Side-chain substitutions at the interface of a nanobody with diadenosine tetraphosphate hydrolase

The starting design is a 126-residue nanobody (VHH) modelled against diadenosine tetraphosphate hydrolase, with all three of its CDR loops in contact. Residues are numbered sequentially along each chain, not by an antibody scheme.

Target: MATLFTKIIEGEIPGRFVWSDETCVAFLTIEPLTDGHTMVVPRAEIEQWTDADEQTWTHLQRVAGTIGRAQQAEWEAPRVGMLLEGFLVPHLHIHTWPAFSPDDFDPHAPMRDVTDERFDESAERLRSRLRADGHGDHVPGPGPLPA

Starting design: QVQLQESGGGLVMTGGSLRLSCAVSGRTLDQLIIAWFRQAPGKEREFVSGMRWSDGKTYSADSVKDRFTISRDKTKNTVYLQMNSLKPEDTAVYYCAAGAAMVAQNPGIELYYDYWGQGTQVTVSS

The predicted pose of the binder on its target:
């Protein structure tokens, strides 16, 4: 049975993508710690990061770094948070988010009642920054990923 | 990783009341959305009511929102569905389901729910 994240990648469930390549995607969470909070997800259904082979794991880290640098620049954040948890969805995902204080590092205290318009704005800010950083070939438009 | 057990189903007369329970075991309840779905014979399974565990925000299908109330007991890790003013059309197997809140943009869509209970029968007689 396909994981929840595979359903998002395949377009059965919507996602706000900011990155797509042959190995992975990245899309926004709807329980963000801060605006722009993103998850980097391999297309392969790897349960946890300790199961990933070295090539895949290294690629995911490079993408997370690229997204993190864009998050820091676009939101002018003093830090970028990074977290791997994985207790709920058994599909590897690296969280990255702009962080402004230690209070932004509580996964049990996300922003509440964020509007679709605010999510769309955050996604497009991150997409635009990633394009400006030279990664346009990997930055999808809004809506489902191309087949 | 998440296990769900429904209870409280049974036979009830039209206009009566029933309370369903869903005991949730496992970790990370505060990262879940927990919902009730129902399936009448020969019908597709449909959303009834759901709750984001962390803050208690609720969602209900229009057909039941003025008759059914979802709630929780945090000390028992249990979600309840209070069903009032029951009608024969409420007859169904009621399922408790759980999914990751972080992507559940439309909590009424069963594709968001990876964990399901076995179901409990509710029968409303005339």
């Amino acid at each position: 049975m396909a994981t929840l994240f595979t359903k998002i990648i395949e377009g059965e469930i919507p996602g706000r993508f900011v990155w797509s390549d042959e190995t992975c995607v990245a899309f926004l969470t709807i329980e963000p710690l801060t605006d722009g909070h993103t998850m980097v997800v391999p297309r392969a259904e790897i349960e946890q990061w300790t199961d990933a082979d070295e090539q895949t794991w290294t690629h995911l880290q490079r993408v997370a770094g690229t997204i993190g640098r864009a998050q820091q620049a676009e939101w002018e954040a003093p830090r970028v948070g990074m977290l791997l948890e994985g207790f709920l969805v058994p599909h590897l995902h690296i969280h990255t988010w702009p962080a402004f204080s230690p209070d932004d590092f509580d996964p049990h205290a996300p922003m509440r009642d964020v509007t679709d318009e605010r999510f769309d704005e955050s996604a497009e800010r991150l997409r635009s920054r990633l394009r400006a950083d030279g990664h346009g070939d990997h930055v999808p438009g809004p809506g489902p990923l191309p087949a | 990783q998440v296990q769900l057990q429904e209870s409280g189903g049974g036979l009830v007369m039209t206009g009566g009341s029933l309370r369903l329970s869903c005991a949730v075991s496992g970790r990370t309840l505060d990262q879940l959305i927990i919902a009730w779905f129902r399936q009448a014979p020969g019908k597709e399974r449909e959303f009834v009511s759901g709750m984001r565990w962390s803050d208690g925000k609720t969602y209900s299908a229009d057909s039941v929102k003025d008759r059914f109330t979802i709630s929780r007991d945090k000390t028992k890790n249990t979600v309840y569905l209070q069903m009032n003013s029951l009608k024969p059309e409420d007859t169904a197997v009621y399922y408790c389901a759980a999914g990751a809140a972080m992507v559940a943009q439309n909590p009424g869509i069963e594709l968001y729910y990876d964990y399901w209970g076995q179901g409990t029968q509710v029968t409303v007689s005339s």

CDR3 places Met102 among target Phe5, Met39, Val89 and His93, while its backbone hydrogen-bonds to target Thr29 and Ile30. Beside it, binder Val103 rests on target Leu4 and Ile8 in a helix. CDR1 lies along target Glu85, Leu88 and His108, and CDR2 forms salt bridges with target Arg112 and Asp113.

All structures are computed, and every effect comes from comparing predicted interfaces rather than from measurement. Each trial is compared with the parent, the best design up to that point.

1. From what the model says, p.Asp30Asn + p.Met102Glu likely diminishes binding greatly, and the starting design remains the parent. No reliable pose emerges, so the new contacts are unknown. In the parent, binder Asp30 hydrogen-bonds to target His108 and binder Met102 occupies a largely hydrophobic pocket. The cost of burying a carboxylate there is a plausible cause, although the two substitutions are not separated.

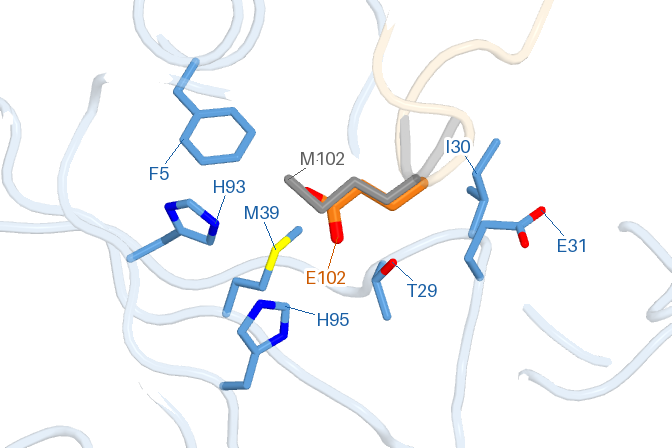
The p.Met102Glu site near target Phe5, Met39 and His93, with the old side chain in gray, the new one in orange and target residues in blue. Only one of the repeated predictions is pictured each time, with dashes for its possible hydrogen bonds; the text follows the consensus of the predictions, so the two can differ.

2. With p.Ala104Met + p.Gln105Met in place, the binder is predicted to outperform the parent, and replaces it. In CDR3, position 104 only grazes target Ile30 with either side chain. Met105 gives up the glutamine's hydrogen bond to the backbone of target Pro14, but lies against target Pro14, Gly15 and Ile30. A flexible nonpolar chain may suit this surface, though either methionine could be responsible.

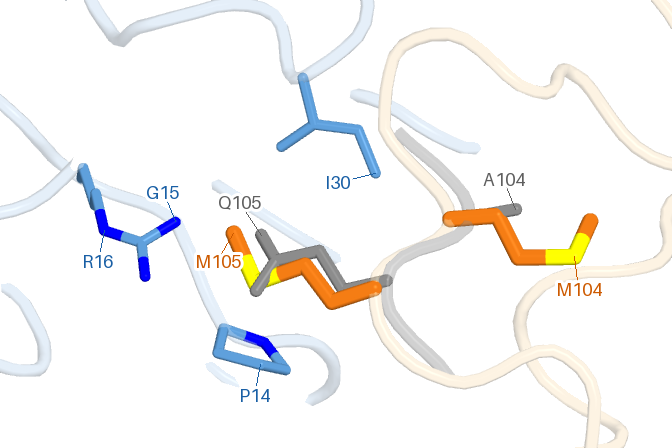
The p.Gln105Met and p.Ala104Met sites with target Pro14, Gly15, Arg16 and Ile30.

3. Predicted binding improves after p.Gln31Arg + p.Asn106Asp, and both are carried forward. In CDR1, Arg31 turns a hydrogen bond with target Glu85 into a salt bridge and also leans on target Leu88. Binder position 106 has no persistent target contact before or after. The new charge pair is thus the more evident explanation, without excluding an indirect effect of the aspartate.

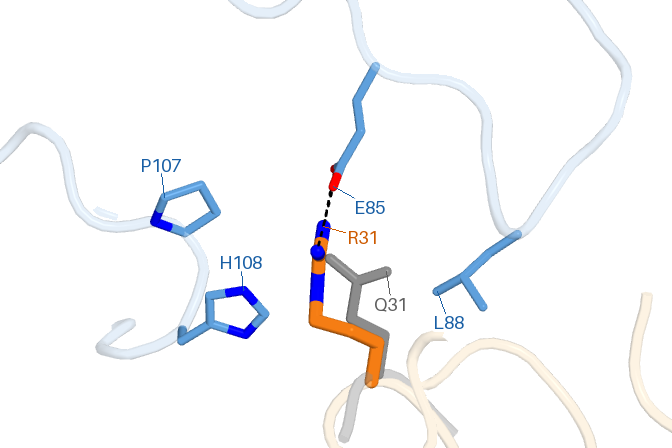
The p.Gln31Arg site with target Glu85, Leu88 and His108.

4. Per the model, binding after p.Thr28Ile + p.Tyr112Phe moves sharply downward, so the parent stands. In the parent, Thr28 of CDR1 touches target Leu88 and Tyr112 of CDR3 touches target Ile13. Each substitution removes a hydroxyl beside a nonpolar partner, which looks chemically mild. Yet the variant cannot be placed with confidence, and the contacts leave the decline unexplained.

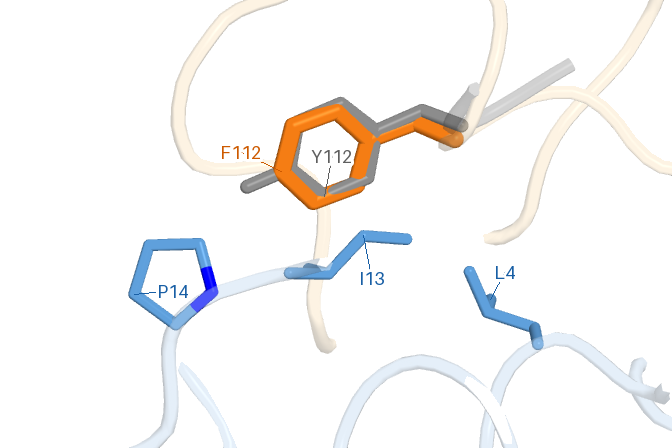
The p.Tyr112Phe site with target Leu4, Ile13 and Pro14.

5. The model suggests that p.Ala100Val + p.Met104Ala diminishes binding, and neither is kept. Binder Val100 adds target Val89 to the alanine's contact with target Leu88, while position 104 still only brushes target Ile30. Despite small gains elsewhere, binder Leu32 leaves target Leu88 and binder Arg52 loses its salt bridge to target Asp113. The branched valine may displace neighbouring loops, or the loss of Met104 may matter indirectly.

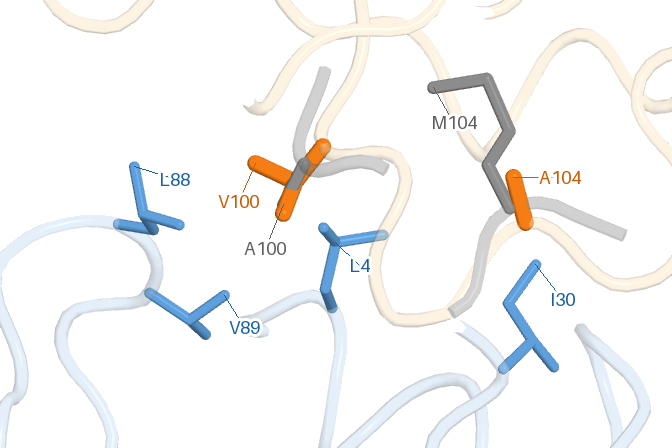
The p.Ala100Val and p.Met104Ala sites with target Ile30, Leu88 and Val89.

6. With p.Arg31Glu + p.Leu111Trp, the binder is expected to underperform the parent by a wide margin, and is discarded. No dependable pose is obtained. Binder Arg31 pairs with target Glu85 in the parent, so a glutamate would probably bring repulsion in place of attraction. Tryptophan may also be too bulky where binder Leu111 rests on target Ile13 and makes a backbone hydrogen bond to target Lys7.

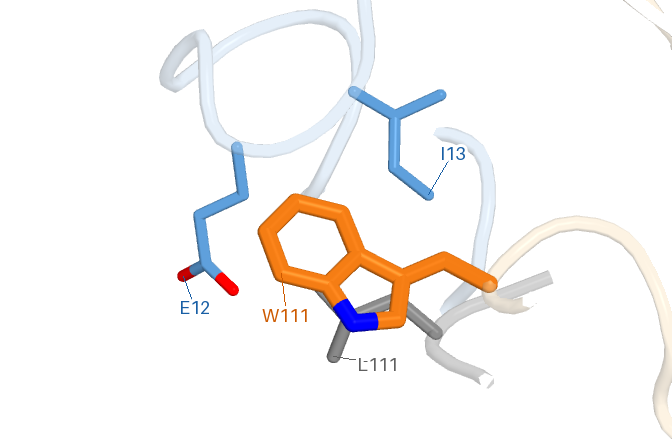
The p.Leu111Trp site with target Glu12 and Ile13.

7. Modelled binding improves after p.Thr28Leu + p.Ile109Leu, giving a new parent. Binder Leu28 covers target Phe87 as well as Leu88, whereas threonine reaches only the latter. Position 109 in CDR3 has no lasting target contact with either residue. Leucine branches further from the backbone than threonine or the isoleucine of trial 4, which may help it reach this hydrophobic patch, though its effect is not isolated.

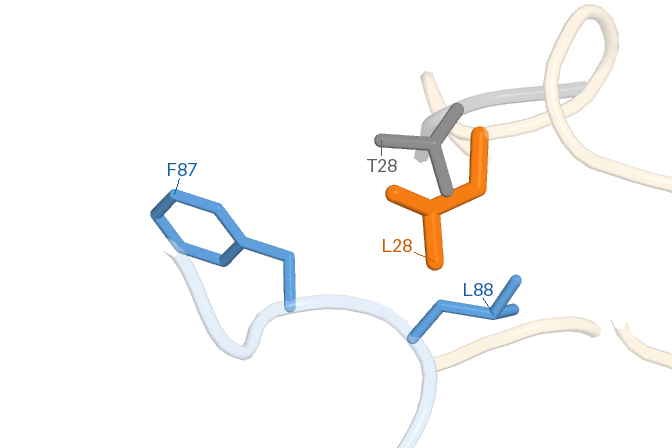
The p.Thr28Leu site with target Phe87 and Leu88.

8. After p.Ala101Arg + p.Met105Phe, computed binding moves steeply downward, and the parent is retained. Binder Arg101 adds a salt bridge to target Glu31, which the alanine merely touches. However, binder Phe105 keeps only target Pro14 and loses target Ile30, and binder Asp55 loses its salt bridge to target Arg112. A rigid ring may fit less well than methionine, or the arginine may crowd the loop.

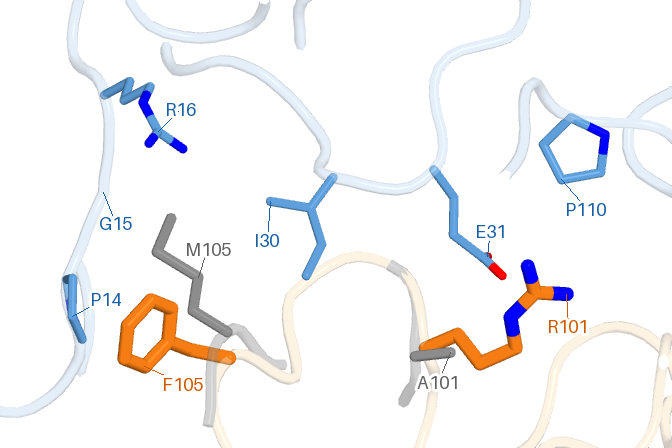
The p.Met105Phe and p.Ala101Arg sites with target Pro14, Ile30 and Glu31.

9. According to the model, p.Met102Phe + p.Met104Ile + p.Asp106Asn likely weakens binding, and the set is dropped. Binder Phe102 keeps the backbone hydrogen bonds and gains target Glu31 and Leu88, but loses target His93. Binder Ile104 scarcely meets target Ile30, and Asn106 remains without a steady partner. Binder Arg31 gains packing, while Leu32 slips off target Leu88 and the bridge from Asp55 to target Arg112 breaks. These mixed changes implicate no single substitution.

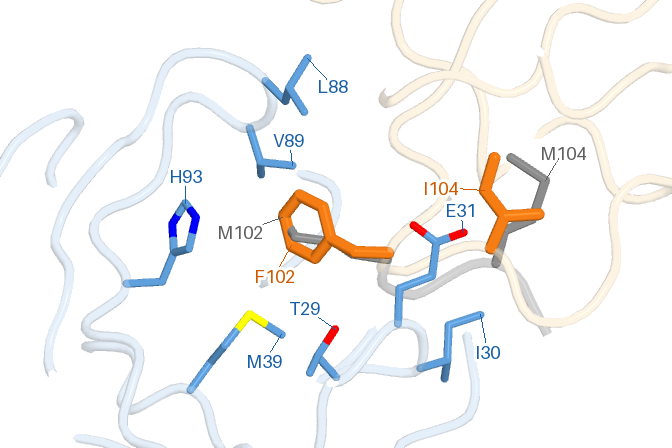
The p.Met102Phe and p.Met104Ile sites with target Ile30, Met39, Leu88 and His93.

10. Carrying p.Leu32Trp + p.Asp55Tyr, the binder is predicted to fall far short of the parent, which stays. Binder Trp32 meets target Leu88 just as leucine does. In CDR2, Tyr55 still lies against target Arg112 but cannot form the aspartate's salt bridge. Binder Ser54 and Arg52 also lose their bonds to target Arg112 and Asp113, respectively. Disruption of this polar network may outweigh relief of the repulsion between binder Asp55 and target Asp113.

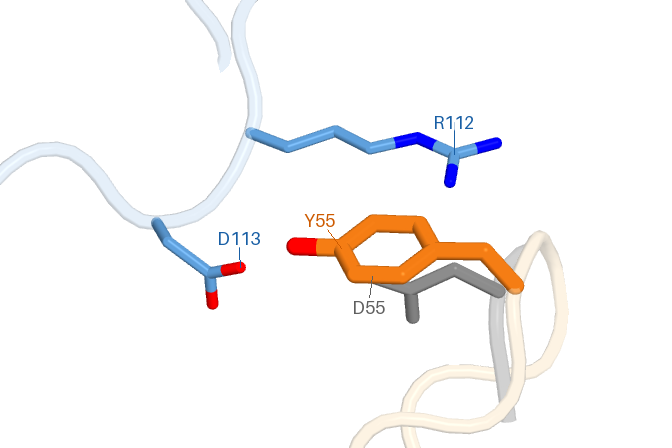
The p.Asp55Tyr site with target Arg112 and Asp113.

11. Predicted binding remains comparable after p.Arg52Lys + p.Leu111Ile, and the parent is unchanged. Binder Lys52 pairs with target Glu31 instead of Asp113 and avoids the like charge of target Arg112, but binder Asp55 and Lys57 lose their salt bridges. Binder Ile111 trades a backbone hydrogen bond for packing on target Lys7 and Glu12, while keeping target Ile13. The gains and losses may roughly cancel.

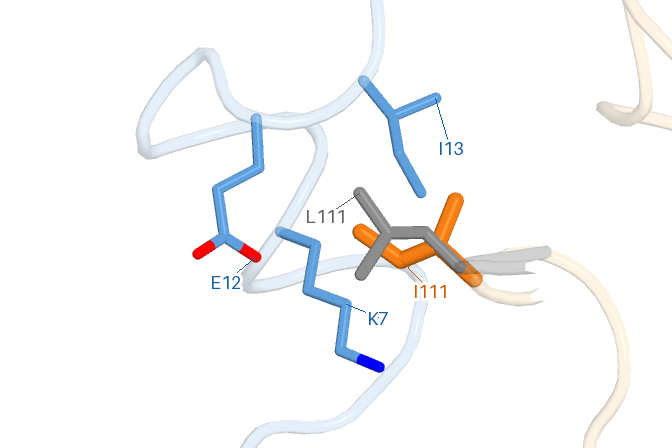
The p.Leu111Ile site with target Lys7, Glu12 and Ile13.

12. Per the model, binding after p.Met102Phe + p.Tyr112Ser + p.Asp114Gln moves upward, and this variant becomes the parent. Binder Phe102 keeps all the methionine's partners and adds target Glu31, Leu88 and His95. Binder Ser112 largely gives up the tyrosine's contact with target Ile13, which binder Leu109 now reaches, and Gln114 settles on target Leu4. Unlike in trial 9, the ring meets both pocket histidines, suggesting that its value depends on the surrounding loop.

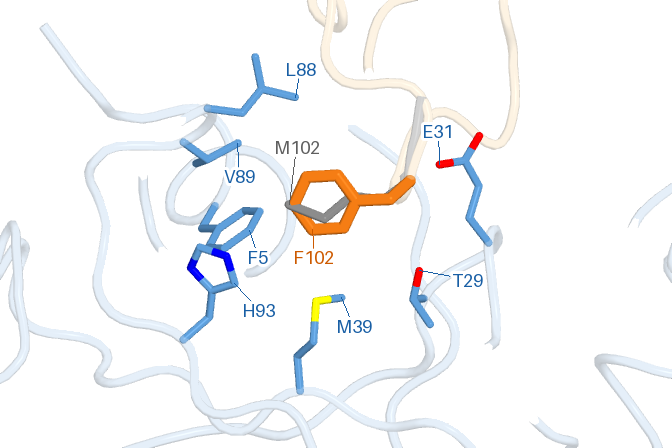
The p.Met102Phe site with target Phe5, Met39, Leu88, Val89 and His93.

13. From what the model says, p.Met104Val + p.Ser112Val likely reduces binding substantially, and neither is adopted. Binder Val104 barely reaches target Ile30, while Val112 gains packing on target Ile13. Elsewhere, binder Phe102 loses target His95, Val103 loses target Ile8, and Leu32 loses target Leu88. Valines, which branch close to the backbone, may reshape CDR3 and loosen its seat in the pocket.

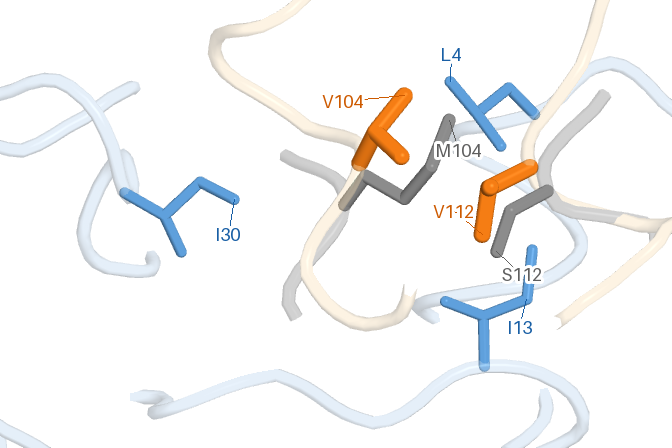
The p.Ser112Val and p.Met104Val sites with target Leu4, Ile13 and Ile30.

14. With p.Asp30Glu + p.Ser54Leu in place, the binder roughly matches the parent in the model and does not displace it. Binder position 30 only skims target His108 with either acid. Binder Leu54 exchanges the serine's hydrogen bond to target Arg112 for packing on target Pro110, and binder Arg52 loses its bridge to target Asp113. This edge of the interface appears to tolerate some exchange of polar for nonpolar contact.

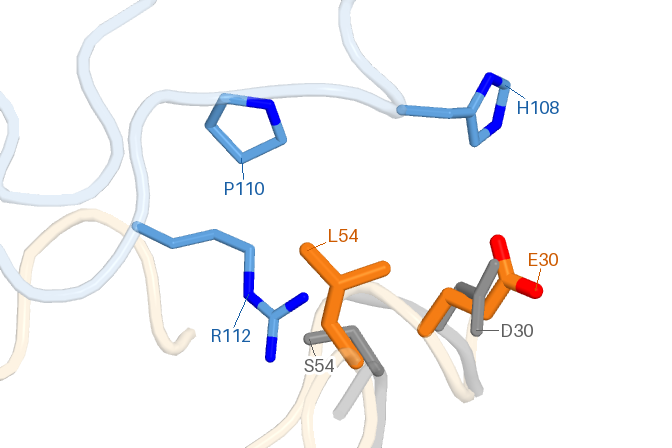
The p.Ser54Leu and p.Asp30Glu sites with target His108, Pro110 and Arg112.

15. Expected binding deteriorates markedly after p.Asp30Arg + p.Leu111Phe + p.Ser112Ala, so the parent holds. Binder Arg30 now rests on target His108, Phe111 adds target Glu12 and a backbone hydrogen bond to target Lys7, and Ala112 stays as peripheral as serine. Meanwhile, binder Leu32, Met105 and Gln114 lose target Leu88, Arg16 and Leu4, respectively. The larger side chains may gain locally at their neighbours' expense, but the contacts do not explain so large a decline.

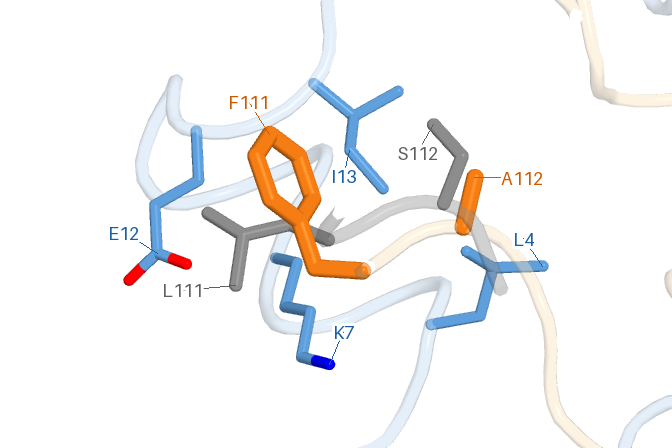
The p.Leu111Phe and p.Ser112Ala sites with target Leu4, Lys7, Glu12 and Ile13.

16. Modelled binding after p.Phe102Ile + p.Ser112Tyr moves far downward, and the pair is set aside. Binder Ile102 preserves the backbone hydrogen bonds but packs only on target Met39, leaving the rest of the pocket lining. Binder Tyr112 regains target Ile13 as Leu109 loses it. Since earlier parents carry Tyr112, an underfilled pocket is the likelier cause, with isoleucine lacking the reach of methionine or phenylalanine.

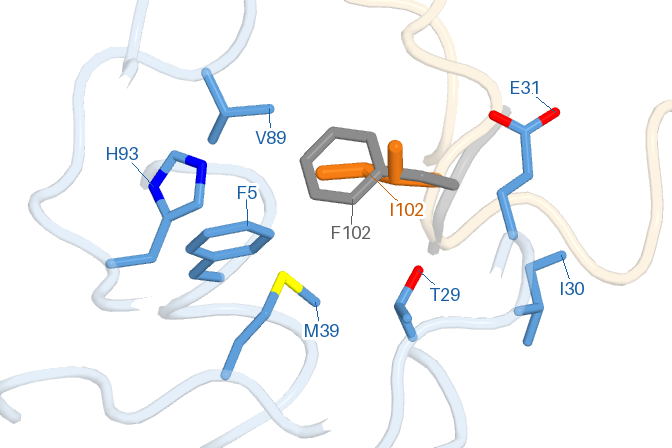
The p.Phe102Ile site with target Phe5, Met39, Val89 and His93.

17. The model indicates that p.Ser54Gln + p.Ser112Ile + p.Tyr115Phe greatly diminishes binding, leaving the parent in place. Binder Gln54 keeps the hydrogen bond to target Arg112 and adds one to the backbone of target His108. Binder Ile112 gains packing on target Leu4, and position 115 remains marginal against target Leu88. As in trial 13, binder Val103 loses target Ile8 and Leu32 loses target Leu88, hinting that a branched residue at 112 shifts the loop.

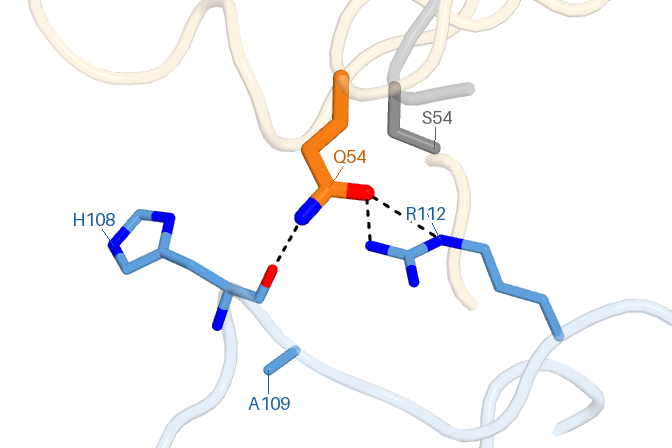
The p.Ser54Gln site with target His108, Ala109 and Arg112.

The best design overall is that of trial 12, which has a confidently modelled interface and is predicted to bind far better than the start. It carries p.Thr28Leu + p.Gln31Arg + p.Met102Phe + p.Ala104Met + p.Gln105Met + p.Asn106Asp + p.Ile109Leu + p.Tyr112Ser + p.Asp114Gln.

Final design: QVQLQESGGGLVMTGGSLRLSCAVSGRLLDRLIIAWFRQAPGKEREFVSGMRWSDGKTYSADSVKDRFTISRDKTKNTVYLQMNSLKPEDTAVYYCAAGAAFVMMDPGLELSYQYWGQGTQVTVSS

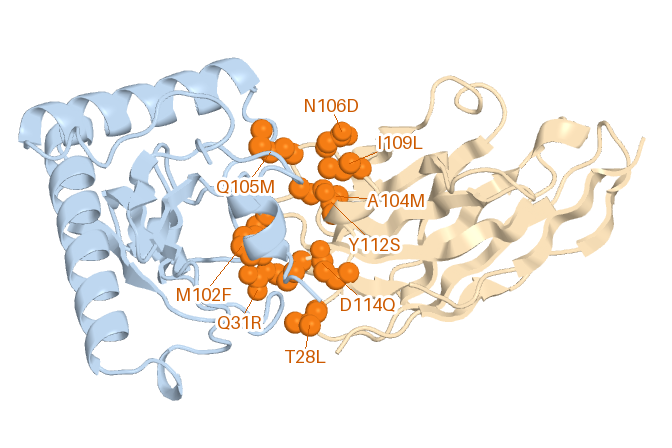
The whole final complex, with the target in pale blue, the binder in pale orange and side chains that differ from the start as orange spheres.

Because every trial combines substitutions, the preferences at single positions are inferences. The predictions chiefly favor a long or aromatic nonpolar residue at binder position 102, filling the pocket of target Phe5, Met39, Val89 and His93 while its backbone bonds to target Thr29 and Ile30. Around it, they favor binder Val103 against the target helix, Met105 along target Pro14 to Arg16, and leucines on target Ile13, Phe87 and Leu88. A positive residue at binder 31 suits target Glu85, while the CDR2 contacts with target Arg112 and Asp113 allow some rearrangement. Binder Met104 and Ser112 are best retained despite their slight contact, since every variant replacing them ranks lower.

The predictions disfavor variants with an acid at binder 31 or 102, isoleucine at 102, or aromatic rings at 32, 55, 105 or 111. They also give little reason to add a local contact when the pocket or the packing on target Leu88 loosens in exchange.